Reading an antibody interface with a DNA ligase BRCT domain

The starting design is an antibody Fv that sits across helices, strands and loops of the BRCT domain of DNA ligase from Pseudoalteromonas translucida. Every structure and binding outcome here is computed rather than measured.

Target sequence: AQEQPLAGLVYVLTGTLNTLNRNDAKARLQQLGAKVSGSVSAKTDALVAGEKAGSKLTKAQDLGIDVLTEEDLINLLEQHNG

Starting design: VH: QVQLQESGPGLVKPSETLSLTCTVSGFPVTSSPQHWVRQAPGKGLEWLGVIYLNGNTEYNTPFTSRLTISVDTSKNQFSLKLSSVTAADTAVYYCARRDRRGRMHWGQGTLVTVSS VL: EIVLTQSPDFQSVTPKEKVTITCRASQSIHHFLHWYQQKPDQSPKLLIKHVDTLVSGIPSRFSGSGSGTDFTLTINSLEAEDAATYYCQQRRRGLSTFGQGTKLEIK

Modelled complex:
Amino acid sequence: AQEQPLAGLVYVLTGTLNTLNRNDAKARLQQLGAKVSGSVSAKTDALVAGEKAGSKLTKAQDLGIDVLTEEDLINLLEQHNG
Amino acid sequence: QVQLQESGPGLVKPSETLSLTCTVSGFPVTSSPQHWVRQAPGKGLEWLGVIYLNGNTEYNTPFTSRLTISVDTSKNQFSLKLSSVTAADTAVYYCARRDRRGRMHWGQGTLVTVSS
Amino acid sequence: EIVLTQSPDFQSVTPKEKVTITCRASQSIHHFLHWYQQKPDQSPKLLIKHVDTLVSGIPSRFSGSGSGTDFTLTINSLEAEDAATYYCQQRRRGLSTFGQGTKLEIK
Repeated sequence: AQEQPLAGLVYVLTGTLNTLNRNDAKARLQQLGAKVSGSVSAKTDALVAGEKAGSKLTKAQDLGIDVLTEEDLINLLEQHNG
Repeated sequence: QVQLQESGPGLVKPSETLSLTCTVSGFPVTSSPQHWVRQAPGKGLEWLGVIYLNGNTEYNTPFTSRLTISVDTSKNQFSLKLSSVTAADTAVYYCARRDRRGRMHWGQGTLVTVSS
Repeated sequence: EIVLTQSPDFQSVTPKEKVTITCRASQSIHHFLHWYQQKPDQSPKLLIKHVDTLVSGIPSRFSGSGSGTDFTLTINSLEAEDAATYYCQQRRRGLSTFGQGTKLEIK
């Protein structure tokens, strides 16, 4: 994309997505400038939690990491997808 | 049916320590981060700080030297202590938490007045 | 430190009208902006999360927009029950700040 509105942000995807394909979601976040990591850390800006999100969700809550639902992610991607 | 209830003295003298307790029912206090927010009469919301599940805390910058947030898991409570209070600390104090669906659960708030 | 500045501080409004409230961040906060409603003597109520996502149970007349530093809450057809004070909130990694608030009153 021309613009990178998510540049400098770190996302983690976890759980099962019902609407989005997980690899597509990762690629679209990356196209907007985000880094998508496999693990949650204090540097994580947001966790996208699908169904059955497991231990990564617990860790994000422990660290105060912002948690997005799949609906939140869809809205975010649509806002920036030109 | 998550409930949070603030309790503590309604009146505190200047220079003393304001101490409040938030009692949580419906969930263990250790299941999500717990926040304190206050609101001076007629004024806006002011975030004070958070305690995380592991006991670590983060405080809003103006309060880092005066604020302590702690947890007592045996009573399912968390607490706020604000030292060296002045009239500017008069406010309604709320405890709050976010559930897994992003909903915010707030206590009713308790007014603390700082006056001689 | 991130400062959120809302405009206006106060507005007297007529039912059925469109109302717009703005929130400006002192530096980019990306999509980490949320809107709350607070009625007198009540705890705050989350309306919109992450700029434009309505919280379940919130009427569709509320909407949000913006990104980066400039954000807007819109009430498309004001109802009398919408008289309240509205706050924007930035939240990232557990840290939070609120705007100073915008009070809406019914004419």

HC and LC mark the antibody's heavy and light chains, each numbered sequentially. The heavy chain rests against the target between L57 and G64. On the light chain, LC R92 and R93 form salt bridges with target D45, LC R91 with target D66, and LC K49 with target D72, while LC H30, H31, F32 and H50 lie against target leucines. Each step alters the working design, meaning the best one so far.

Q: Step 1 combines HC Y52->V and LC T53->V. Which is predicted to bind more tightly, the variant or the working design?

A: The working design. HC Y52 leans on target L63 and G64, and LC T53 hydrogen-bonds to target N75. Valine has neither the reach of the first nor the hydroxyl of the second. Either loss could matter, but the variant cannot be placed reliably on the target, so its contacts are unknown.

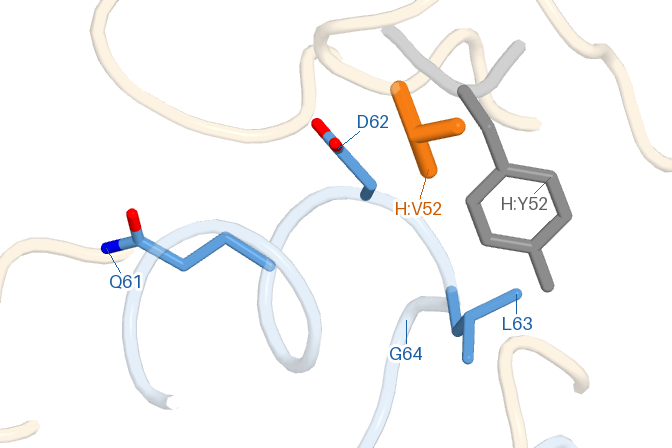
HC Y52->V beside target Q61, D62, L63 and G64, with the old side chain gray, the new one orange and target residues blue. Only one of the repeated predictions is pictured each time, with dashes for its possible hydrogen bonds; the text follows the consensus of the predictions, so the two can differ.

Q: Should I worry that step 2, LC R93->V, might hurt binding?

A: Yes, binding is predicted to worsen, and the arginine stays. It pairs with target D45 and hydrogen-bonds to the backbone of target K43 and T44. A valine side chain can do neither job, which is a plausible cause, though the variant yields no dependable pose to check.

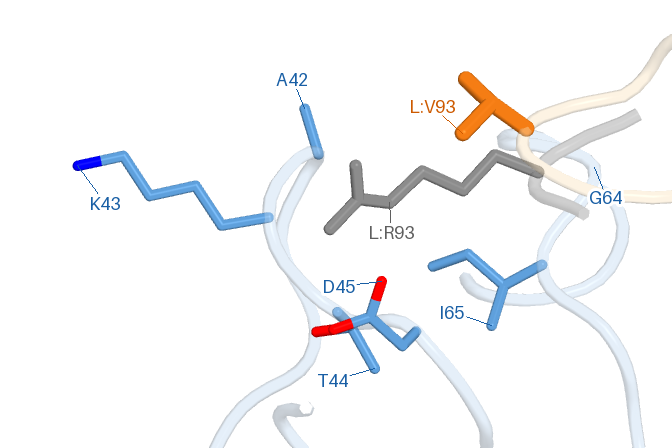
LC R93->V with target A42 through D45, G64 and I65.

Q: What is the verdict on step 3, LC R91->H: a help, a hindrance or neither?

A: A predicted hindrance, so it is dropped. Histidine is shorter than arginine and usually uncharged, so it may be a poor substitute in this design's salt bridge to target D66. The modelled complex is too uncertain to show what it does instead.

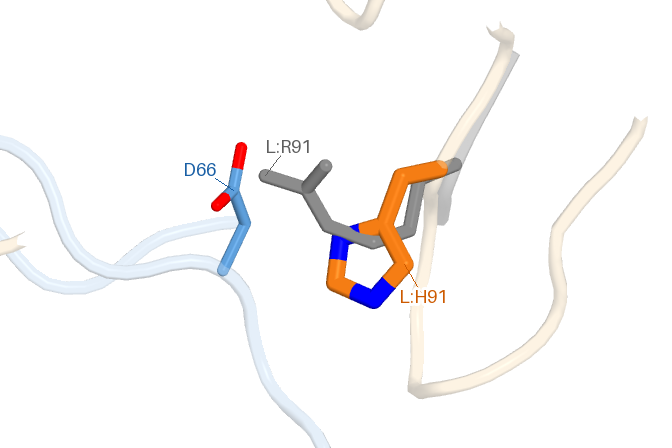
LC R91->H next to target D66.

Q: Step 4 pairs HC S31->L with HC Y52->N. Does the variant or the working design hold the target more tightly?

A: Neither; they look equivalent in the prediction, and the working design stands. HC position 31 only grazes target Q61 with either side chain. At HC 52, contact shifts from target L63 and G64 to D62. Elsewhere, LC T53 gains a hydrogen bond to target D72 and LC H50 stops packing against target D66, so gains and losses may cancel.

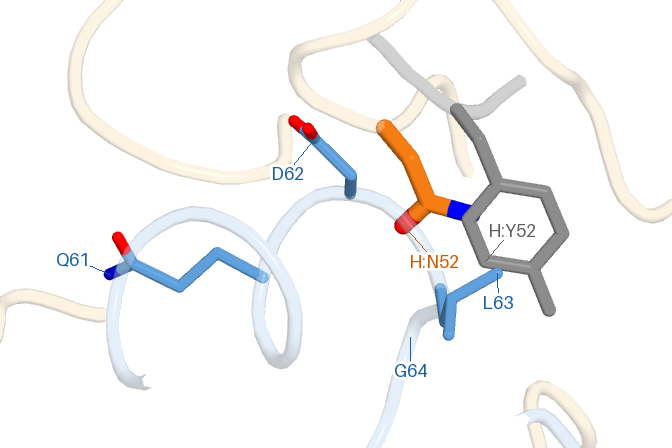
HC Y52->N alongside target Q61 through G64.

Q: Is LC D52->T, step 5, a reason to worry about binding?

A: No, predicted binding improves greatly, and this becomes the working design. Both side chains merely brush target N75 and Q79, so direct contact does not explain it. One possibility is that removing a negative charge eases repulsion from the helix carrying target E71 and D72.

The surrounding contacts also shift. LC H50 meets target D72, LC F32 reaches target A46, and HC N54 gains a backbone hydrogen bond to target D62. LC H50 gives up its hydrogen bond to target D66, and LC R93 its packing against target K43.

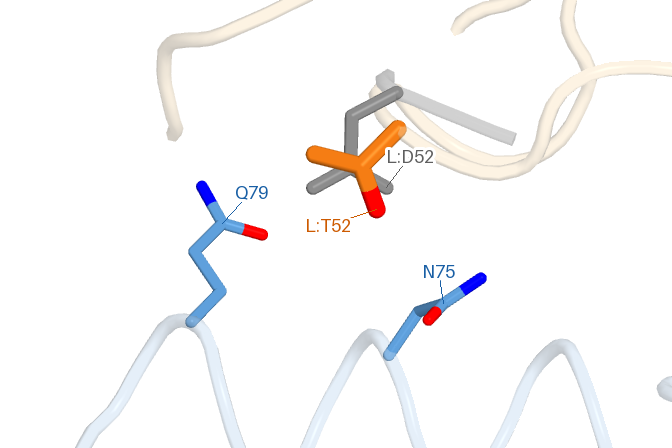
LC D52->T near target N75 and Q79.

Q: Do HC L53->F and LC R91->Y, together in step 6, help, hinder or do neither?

A: They hinder predicted binding badly and are not kept. The tyrosine still lies against target D66 but cannot form the arginine's salt bridge. The phenylalanine rests on target D62, whereas the leucine touches Q61, and neighbouring HC N54 loses its hold on target D62. New contacts between HC R100 and target Q61 apparently do not compensate. Either replacement could be responsible.

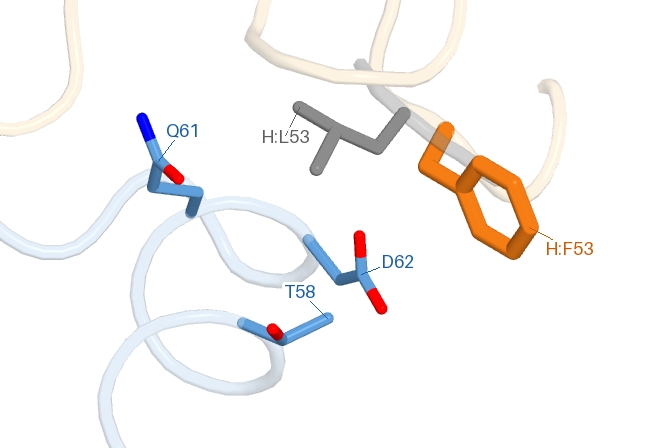
HC L53->F with target T58, Q61 and D62.

Q: Compare step 7, LC K49->M plus LC T53->Y, with the working design: which is expected to bind better?

A: The working design, by a wide margin. LC K49 hydrogen-bonds to target T69 and pairs with D72, which the neutral methionine hardly reaches. LC T53 hydrogen-bonds to target D72 and N75, while tyrosine only rests against E71 and N75. Together the replacements strip polar contacts from an acidic patch, which probably accounts for the drop.

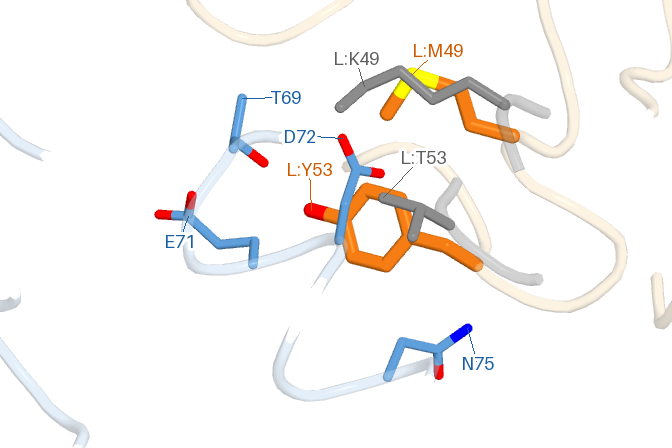
LC T53->Y and LC K49->M facing target T69, E71, D72 and N75.

Q: Should I be nervous about LC K49->Y in step 8?

A: Yes, computed binding falls sharply, so the lysine remains. Tyrosine touches target D72 and hydrogen-bonds to it, but the salt bridge and the bond to target T69 disappear. LC H31, F32 and H50 also lose some packing, although LC H30 and HC R98 gain contacts. This lone replacement suggests that a hydrogen bond cannot stand in for positive charge opposite target D72.

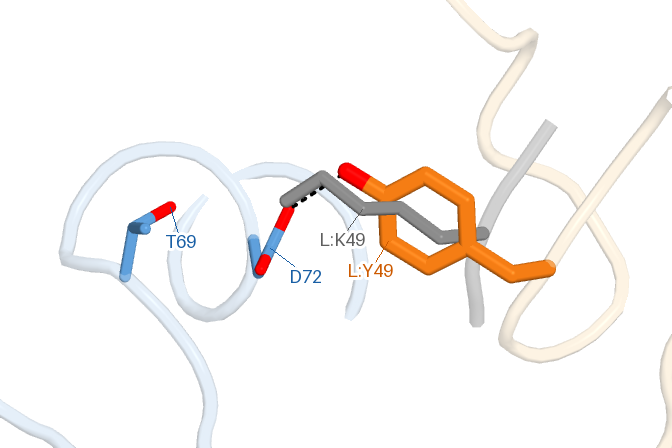
LC K49->Y beside target T69 and D72.

Q: How does step 9, LC F32->Y, rate: help, hindrance or neither?

A: A large hindrance in the prediction, and it is set aside. Phenylalanine nestles among target L9, D45, A46 and D66. Tyrosine keeps the contact with target D66 and hydrogen-bonds to the D45 backbone, but loses the remaining packing. The added hydroxyl seems to spoil the ring's fit, despite new polar contacts from HC R98 and LC H50 to target D66.

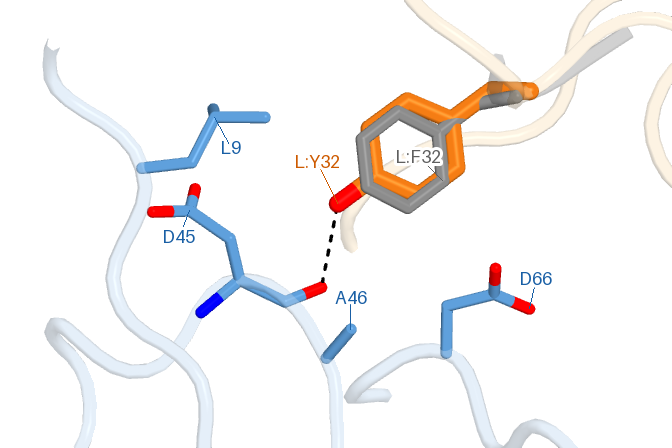
LC F32->Y among target L9, D45, A46 and D66.

Q: Step 10 brings HC S32->D and HC E58->K. Which comes out ahead in predicted binding, the variant or the working design?

A: The variant, and both replacements carry forward. Neither old residue touches the target consistently. The new aspartate skims target Q61, the lysine skims target L63, and HC L53 gains a backbone hydrogen bond to target D62. The heavy chain may settle better against this helix, but such light contacts cannot tell us which replacement helps.

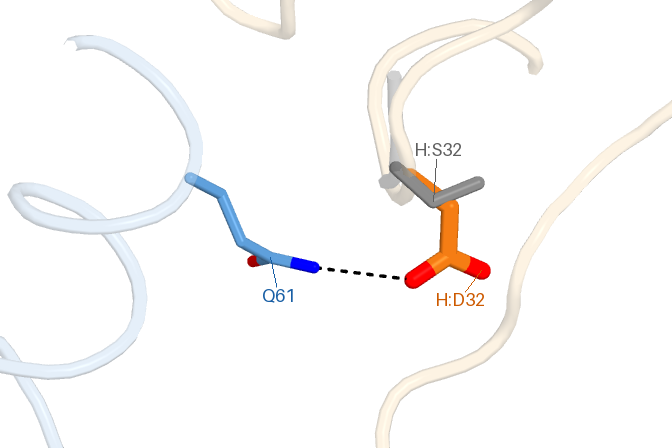
HC S32->D near target Q61.

Q: Need I fear for binding with step 11, HC K58->L and LC R91->H?

A: No, modelled binding stays about level, and the working design is unchanged. The leucine gives up a faint contact with target L63. LC R91 by now only grazes target D66, while histidine hydrogen-bonds to it. Having no salt bridge to lose may explain the difference from step 3, though the accompanying replacement clouds the comparison.

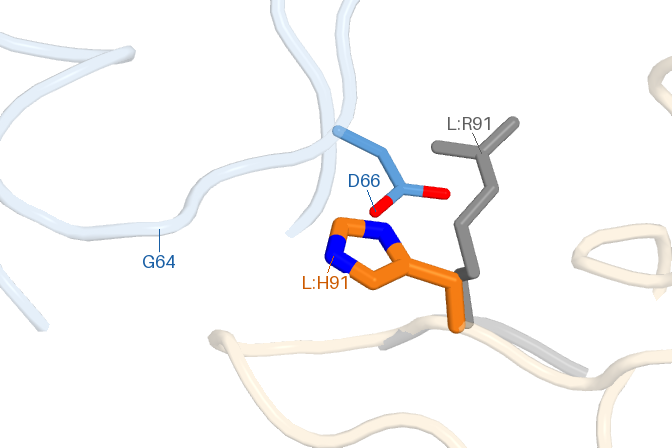
LC R91->H with target G64 and D66.

Q: Is LC H31->W, step 12, helpful, harmful or neutral?

A: It is predicted to be very harmful, so the histidine stays. Histidine hydrogen-bonds to target Y11 and fits against L68 and L76; tryptophan retains only the L76 contact. LC F32, H50 and T53 lose packing too, suggesting that the larger ring unsettles its neighbours.

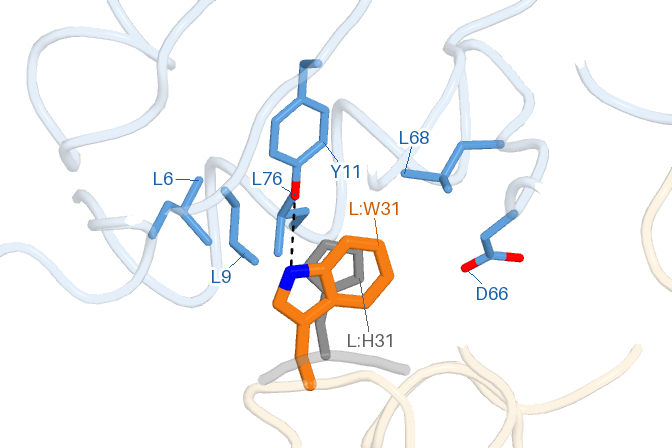
LC H31->W amid target L6, L9, Y11, D66, L68 and L76.

Q: Set step 13, HC Y52->L with HC R98->L, against the working design: which has the stronger predicted binding?

A: The variant, which becomes the working design. HC L52 covers target D62 and G64 as the tyrosine does, so the ring appears dispensable. HC R98 has no lasting target contact, and its replacement just brushes target Q61. Meanwhile HC L53 trades its backbone hydrogen bond to target D62 for packing. These small shifts do not clearly explain the gain or assign it to either leucine.

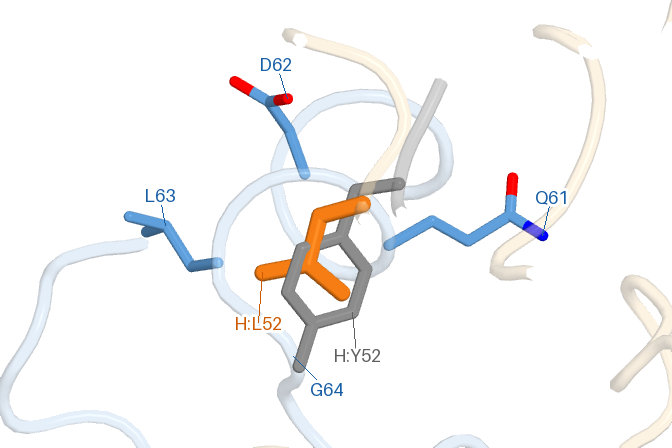
HC Y52->L against target Q61 through G64.

Q: Should LC R92->Y in step 14 concern me?

A: No, it leaves predicted binding about the same, and it is not adopted. The salt bridge to target D45 goes, and the tyrosine scarcely meets target L9. LC R93 also loses some hydrogen bonds to the target backbone. In possible compensation, LC R91 pairs with target D66 again, LC H30 bonds to the backbone of target P5, and HC L52 reaches target L63.

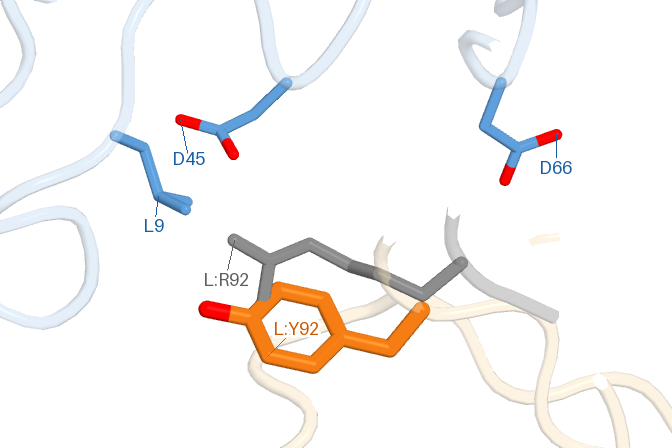
LC R92->Y near target L9, D45 and D66.

Q: What is the call on step 15, LC T53->E plus LC R91->N: help, hindrance or neither?

A: A severe hindrance to computed binding, and neither is kept. Glutamate loses the threonine's hydrogen bonds to target D72 and N75 and puts a negative charge beside target E71 and D72. The asparagine loses what little contact LC R91 has with target D66. Repulsion is a likely contributor, although the pair does not isolate it.

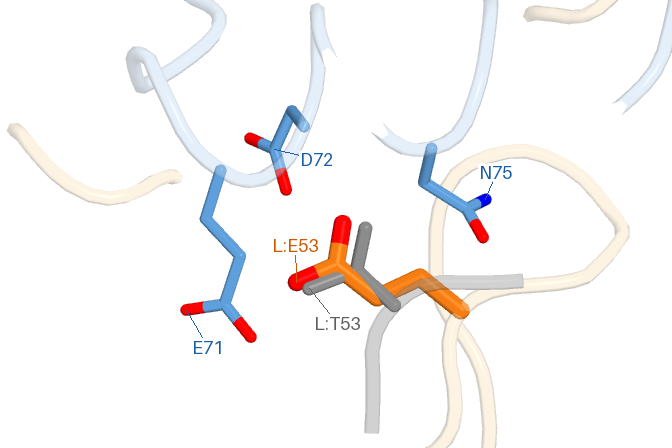
LC T53->E beside target E71, D72 and N75.

The best design overall is the one from step 13, carrying LC D52->T together with HC S32->D, Y52->L, E58->K and R98->L. It is predicted to bind far better than the start, with a confidently modelled interface in which HC D32 hydrogen-bonds to target Q61.

Final design: VH: QVQLQESGPGLVKPSETLSLTCTVSGFPVTSDPQHWVRQAPGKGLEWLGVILLNGNTKYNTPFTSRLTISVDTSKNQFSLKLSSVTAADTAVYYCARLDRRGRMHWGQGTLVTVSS VL: EIVLTQSPDFQSVTPKEKVTITCRASQSIHHFLHWYQQKPDQSPKLLIKHVTTLVSGIPSRFSGSGSGTDFTLTINSLEAEDAATYYCQQRRRGLSTFGQGTKLEIK

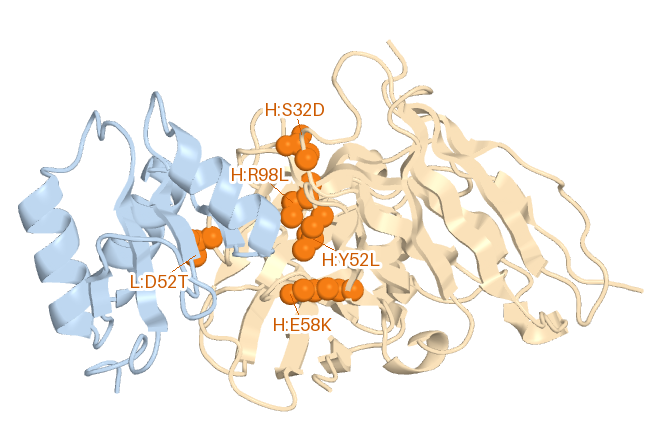
The final complex, with the target pale blue, the binder pale orange and side chains that differ from the start as orange spheres.

So what does this target want? The predictions favor positive side chains opposite its acids, particularly lysine at LC 49 for target D72 and arginine at LC 93 for target D45 and the adjoining backbone. Near target E71, D72 and N75 they favor small, neutral, polar residues: threonine rather than aspartate at LC 52 and, judging only from paired replacements, threonine at LC 53. Against the target's leucines they favor a close fit, with histidine at LC 31 and phenylalanine at LC 32.

There is more freedom elsewhere. LC 92 tolerates tyrosine, and the value of arginine at LC 91 seems to depend on its surroundings. Around target Q61 through G64, the predictions favor HC D32 with K58 and HC L52 with L98, each supported as a pair. They argue against enlarging the rings at LC 31 and 32, removing the charge at LC 49 or 93, and placing acidic residues near target E71 and D72.